User: The target is a bacterial DUF559 domain-containing protein, and the binder is a 92-residue minibinder.

Target: MKENKSITKTKKSRQTAAKQPVRDVFTVICKTDLKVECVKEFKFHPVRKWRFDYAIPEHKIALEVEGGVWTGGRHTSPKGFLGDIEKYNTATLMGWRVFRTTPDDLYKKKTLDLIKTAISG

Starting binder: MSEKERKDNYSLVEKLLKLFRKFGRENKHEEGTEQFQNIIVDIFKILRNLALDLGDEKLLKYLKDYREKHHPKLAGRFDKMIKENEKERAAQ

The two are predicted to dock like this:
Amino acid sequence: MKENKSITKTKKSRQTAAKQPVRDVFTVICKTDLKVECVKEFKFHPVRKWRFDYAIPEHKIALEVEGGVWTGGRHTSPKGFLGDIEKYNTATLMGWRVFRTTPDDLYKKKTLDLIKTAISG
Amino acid sequence: MSEKERKDNYSLVEKLLKLFRKFGRENKHEEGTEQFQNIIVDIFKILRNLALDLGDEKLLKYLKDYREKHHPKLAGRFDKMIKENEKERAAQ
Repeated sequence: MKENKSITKTKKSRQTAAKQPVRDVFTVICKTDLKVECVKEFKFHPVRKWRFDYAIPEHKIALEVEGGVWTGGRHTSPKGFLGDIEKYNTATLMGWRVFRTTPDDLYKKKTLDLIKTAISG
Repeated sequence: MSEKERKDNYSLVEKLLKLFRKFGRENKHEEGTEQFQNIIVDIFKILRNLALDLGDEKLLKYLKDYREKHHPKLAGRFDKMIKENEKERAAQ
């Protein structure tokens, strides 16, 4: 019966290993400005070790922060790109809307407006 | 920096200043936790870098005065972050 617990809050008083969701500036903005729960490093697949940098599971919105263009990060290398094809096709089949941004743009109006628009439908 | 970039950066400063003050006030009861301290210091870092990029000395002074007044218990965390951030910026 142990499904993905990061979204579901069905048990309250048992908190020996209870974990707080990891918060950062972006997740706080999501909660305070956009009024949605945003989860950092969200595992979206029950078996594969795939994660989104950020996810808003209530709306099946994912946001990937594409770093390392000048340093040859995973998203810009041939092997990293090919491995990500299966990840993102699978996310699409599971109903995720995957958006992309850069570290420089993460907090900019255009990124926040993009997410706000996606939340509204 | 272009005029559009300058305007966009000031708009972000305004948003982050509101967040900085509101988060600090509403979550004061968590001040001793690592997550609270990380978020306060991270917002301050982003704001300070924006102020440096903008060349806005008045904003830099305001940020310094604000953190000293409202987050004195985090002084060590701010000092460490500033030293490391200066090295990061110099390496750019």

Where do they meet?

Model: The target's site combines helical residues, including V25, V28, I29, T32, D33 and K109, with loop residues such as R23, D24 and Y107. Binder helices 1 and 2 and their connecting loop face it. All structures and binding effects here are predictions from modelled interfaces, not measurements.

User: Compared with the start, does the Q35E, F44Y mutant have improved binding?

Model: Yes, predicted binding improves greatly. On binder helix 2, Q35 only hydrogen-bonds to target R23, whereas E35 forms a salt bridge with it, rests against it and hydrogen-bonds to its backbone. Neither F44 nor Y44 keeps a target contact, so the charge pairing is the likelier cause, though the swaps are not separated. Binder D8, L19 and F23 also gain contacts with target K109, T32 and R23, respectively. This becomes the running best.

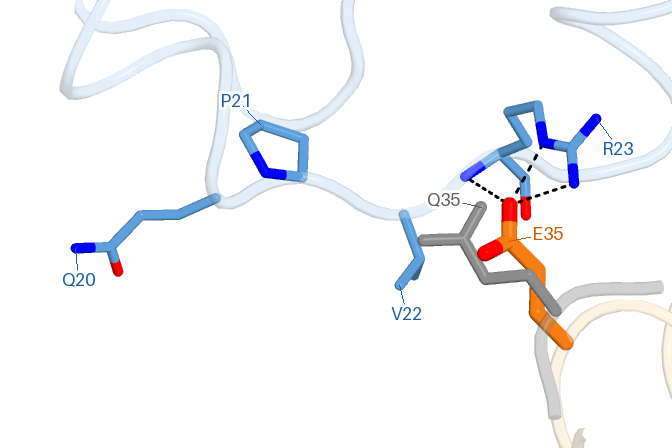
Q35E beside target V22 and R23, with the old side chain gray, the new one orange and target residues blue. Only one of the repeated predictions is pictured each time, with dashes for its possible hydrogen bonds; only those that persist from model to model count as bonds in the text.

User: Estimate whether N27H improves, impairs or maintains binding.

Model: It likely maintains it. On binder helix 1, N27 only grazes target R23, while H27 hydrogen-bonds to it. That may add little because binder E30 and E35 already engage this arginine. N27 stays.

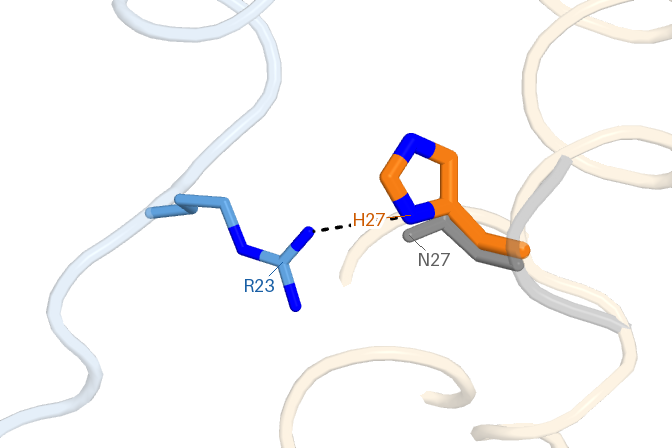
N27H beside target R23.

User: Does the D8N, L19S mutant lose affinity?

Model: Yes, it loses much of its predicted affinity. On binder helix 1, D8 touches target K109, and L19 lies against target V28 and T32. The mutant cannot be placed reliably, so its contacts are unknown. Small, polar serine may cover that patch poorly, but the lost charge could also matter. Neither swap is kept.

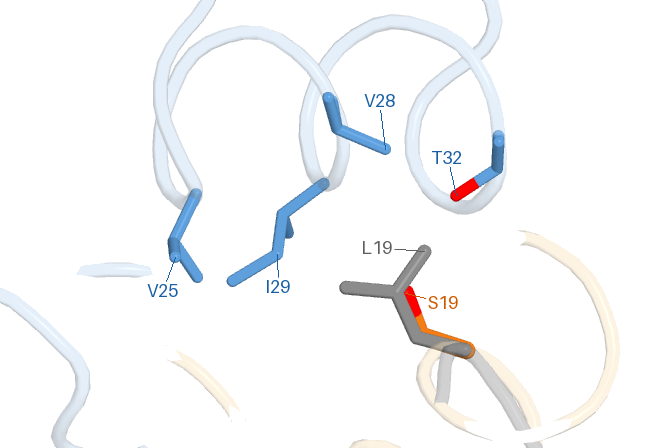
L19S overlaid on the earlier pose, near target V28, I29 and T32.

User: Is I43F expected to increase affinity?

Model: No, a large decrease is expected. I43, on binder helix 2, sits against target V25, and no dependable arrangement emerges with phenylalanine. Both are hydrophobic, so the ring is probably the wrong size or shape. I43 stays.

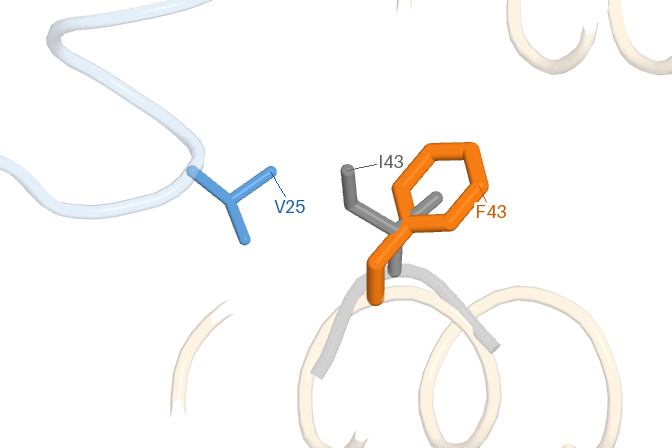
I43F overlaid on the earlier pose, near target V25.

User: Does E35V make this a better binder?

Model: No, a far worse one in the predictions, with no convincing bound position. Valine cannot supply the salt bridge or backbone hydrogen bond that binder E35 makes with target R23, which suggests those polar links matter. E35 stays.

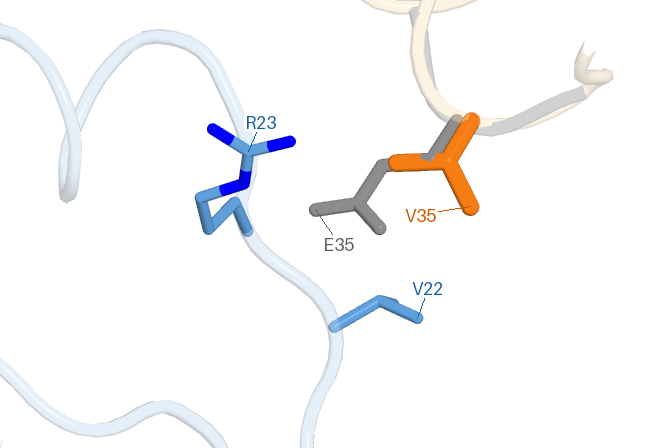
E35V overlaid on the earlier pose, near target V22 and R23.

User: Say what D8Y does to the interaction.

Model: It loosens the modelled interaction. Binder D8 touches target K109, while Y8 reaches both K108 and K109. The binder shifts, and its I46 meets target V25. The added contacts may not repay that shift or the loss of a negative charge near lysines. D8 stays.

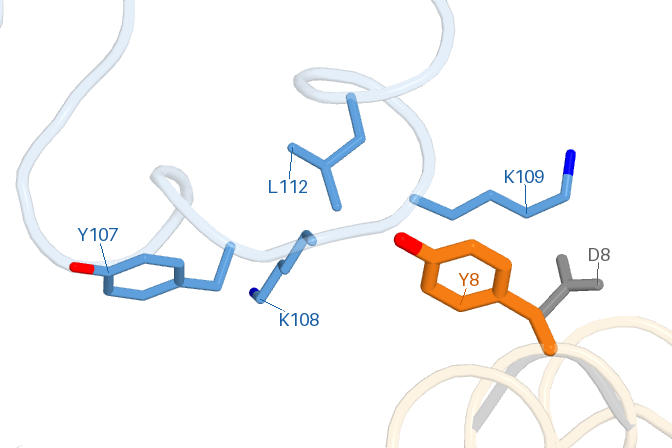
D8Y near target K108 and K109, with the old binder overlaid on the new pose.

User: Against the running best, does the L16G, E35D mutant bind better?

Model: No, predicted binding declines sharply. On binder helix 1, L16 leans on target I29; glycine loses that contact and may destabilize the helix. The shorter D35 keeps the salt bridge to target R23 but loses the packing and backbone hydrogen bond. Either swap could be responsible, and neither is kept.

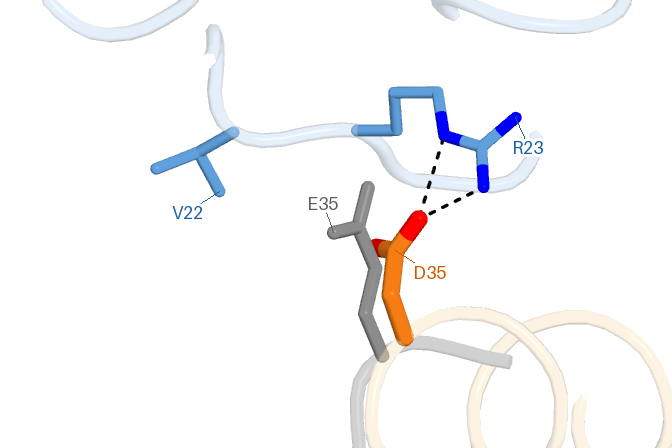
E35D beside target V22 and R23.

User: Estimate the effect of L19A with E30L.

Model: They likely impair binding severely, and the mutant's placement is uncertain. Alanine offers less surface than binder L19 to target V28 and T32, while leucine cannot replace the salt bridge from E30, in the binder's loop, to target R23. Both losses may contribute, and the pair is dropped.

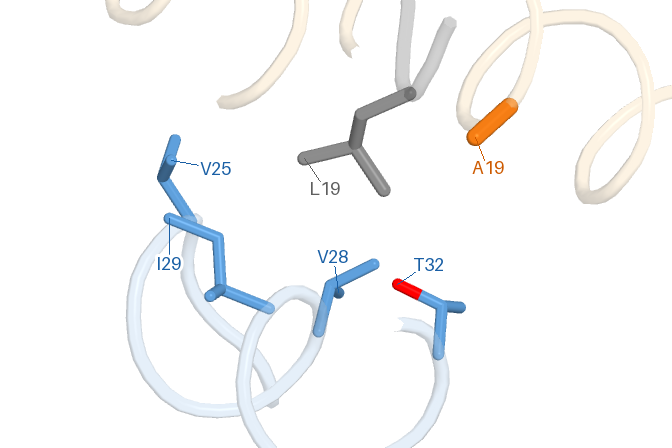
L19A overlaid on the earlier pose, near target V28, I29 and T32.

User: Does the L19V mutant lose affinity?

Model: No, it gains a great deal of predicted affinity. Binder V19 keeps the contact with target T32 but gives up V28. Meanwhile, binder K22 reaches T32, and binder N27 hydrogen-bonds to target R23. A more compact hydrophobic side chain may let helix 1 settle better. This is the new running best.

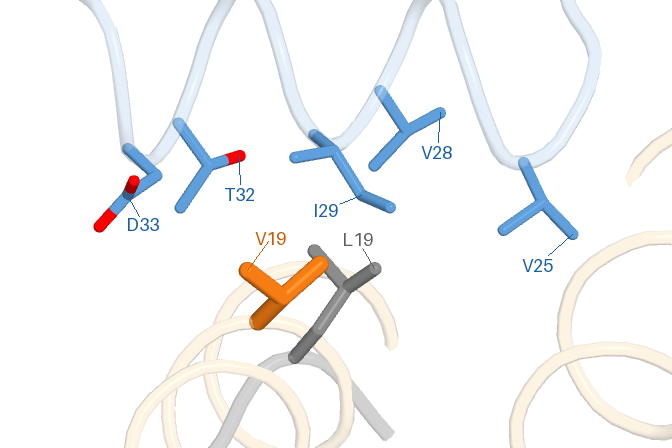
L19V near target V28, I29 and T32.

User: Are K22L and I46P together expected to increase affinity?

Model: No, a steep decrease is expected. Binder K22 rests on target T32, and binder I46 on target Y107; the mutant yields no trustworthy complex. Proline may disrupt helix 2, though its effect cannot be separated from that of K22L. Neither carries forward.

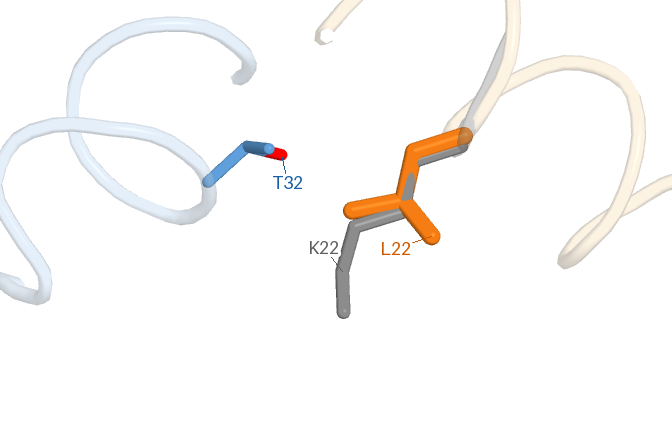
K22L overlaid on the earlier pose, near target T32.

User: With V19 in place, does I43F make a better binder?

Model: No, again a much worse one is predicted, with no reliable placement. Binder I43 still meets target V25 in the running best, and the ring seems no easier to accommodate. I43 stays.

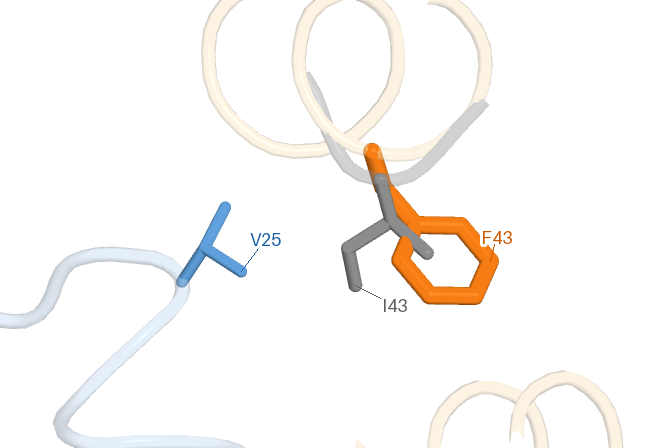
I43F overlaid on the pose of the V19 design, near target V25.

User: Say what I39K does to the interaction.

Model: It loosens the predicted interaction drastically. I39, on binder helix 2, nestles against target R23, D24 and V28. Lysine's contacts are uncertain, but it would plausibly bury a positive charge beside the arginine. I39 stays.

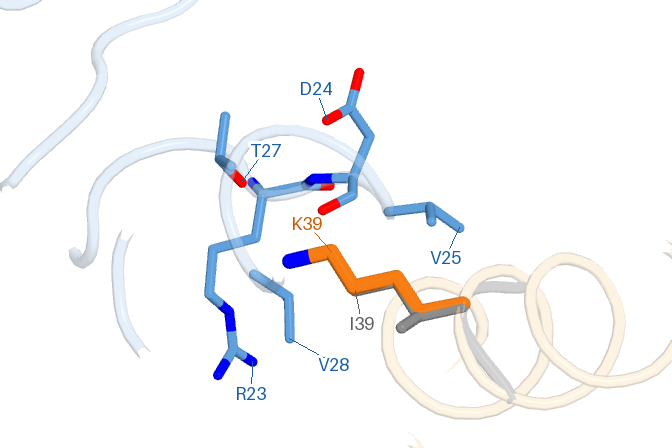
I39K overlaid on the earlier pose, near target R23, D24 and V28.

User: Does K15I improve on the running best?

Model: Yes, computed binding improves. On binder helix 1, K15 touches target D33 and forms a salt bridge with it. I15 loses the bridge but lies against both D33 and target K109, and binder V19 picks up target I29. Better packing, or removing a positive charge near K109, may outweigh the lost bridge. I15 joins the running best.

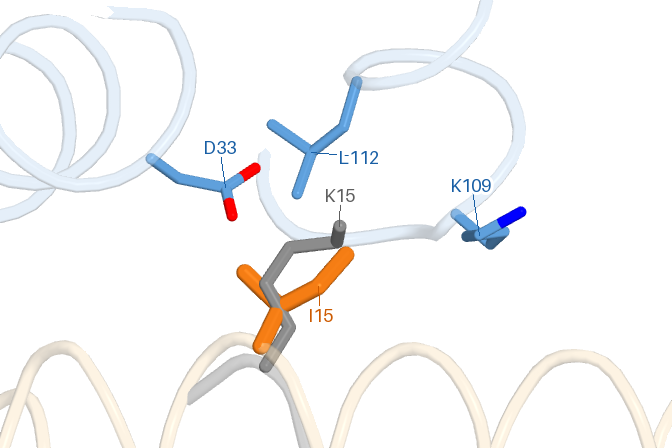
K15I near target D33, K109 and L112.

User: Estimate whether F23Y with I39L improves, impairs or maintains binding.

Model: The pair likely impairs it greatly. On binder helix 1, F23 touches target R23 and V28, but Y23 keeps only V28, and binder N27 loses its hydrogen bond to R23. Binder L39 retains isoleucine's partners and adds target V25, which binder I46 also reaches. Disturbance around R23 may be the cost, though neither swap is isolated. Both are dropped.

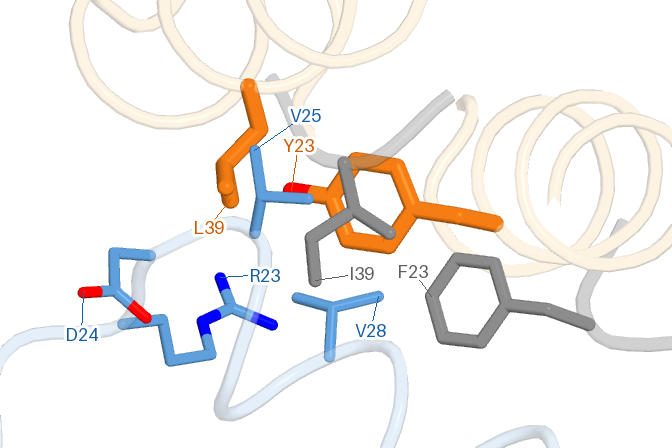
I39L and F23Y near target R23, D24, V25 and V28.

User: Does the I43D mutant lose affinity?

Model: Yes, predicted affinity falls steeply, and no clear binding position emerges. Binder I43 gives target V25 a nonpolar partner, whereas charged aspartate would probably be costly to bury there. I43 stays.

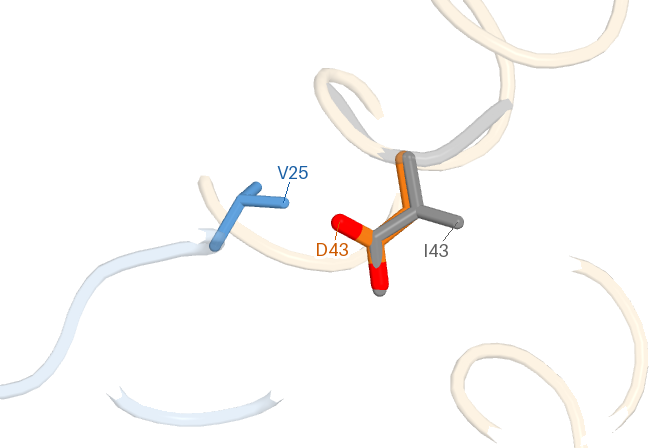
I43D overlaid on the earlier pose, near target V25.

User: Is S11D expected to increase affinity?

Model: No, essentially no change is expected. S11, on binder helix 1, touches target K109; D11 keeps that contact and adds a salt bridge. The contacts alone do not explain why this brings no gain. S11 stays.

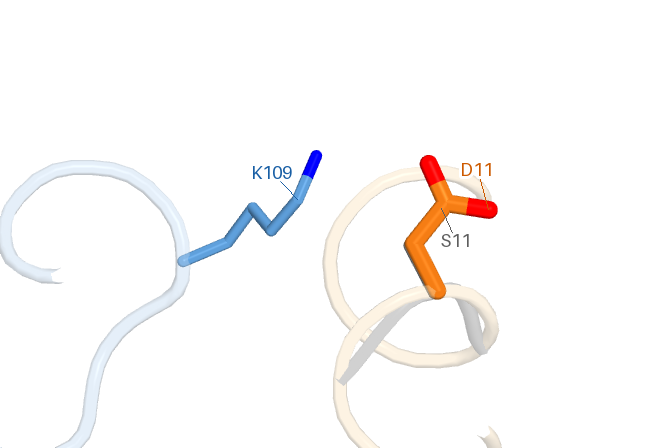
S11D beside target K109.

User: Do I39D and D42W make this a better binder?

Model: No, a far worse one is predicted, without a credible bound arrangement. Aspartate replaces binder I39's hydrophobic contact with target R23, D24 and V28, and might repel D24. Also on binder helix 2, D42 only skims target V25, where tryptophan could crowd the interface. Their effects cannot be separated, and neither is kept.

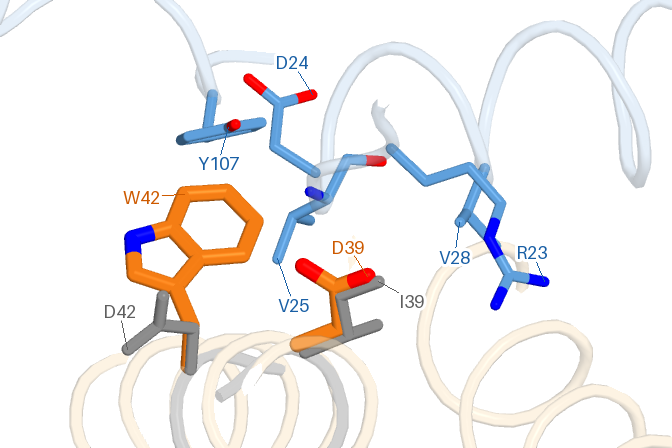
I39D and D42W overlaid on the earlier pose, near target R23, D24, V25, V28 and Y107.

User: Which design is best overall?

Model: The one carrying K15I, L19V, Q35E and F44Y. It is predicted to bind far better than the start, and its interface is modelled with confidence.

Its sequence: MSEKERKDNYSLVEILLKVFRKFGRENKHEEGTEEFQNIIVDIYKILRNLALDLGDEKLLKYLKDYREKHHPKLAGRFDKMIKENEKERAAQ

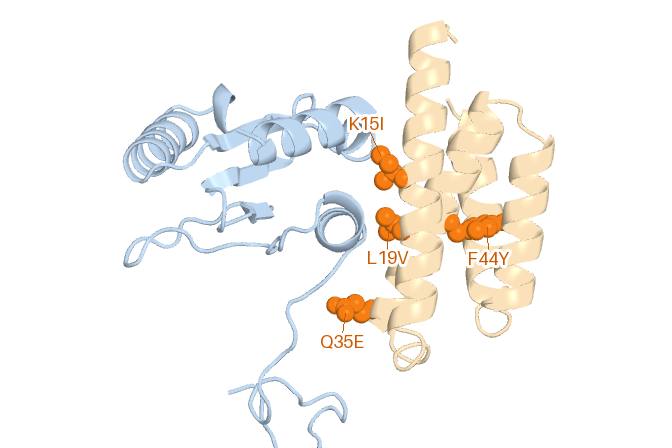
The final complex, with the target pale blue, the binder pale orange and side chains that differ from the start as orange spheres.

User: What does this target want from a binder?

Model: The predictions favor surrounding target R23 with binder glutamates at 30 and 35, supported by F23 and N27. Along helix 1, they favor compact hydrophobic side chains: V19 against target I29 and T32, and I15 against target D33 and K109, with L16 also covering I29. On helix 2, they favor isoleucines at 39, 43 and 46, facing target V28, V25 and Y107, respectively. The case for binder positions 16, 23, 30 and 46 is less certain, since they change only in paired swaps.

The predictions disfavor charge at binder positions 39 and 43, an aromatic ring at 8 or 43, and valine at 35. Glycine or proline within the contacting helices is probably best avoided too, and an extra hydrogen bond or salt bridge does not by itself promise tighter predicted binding.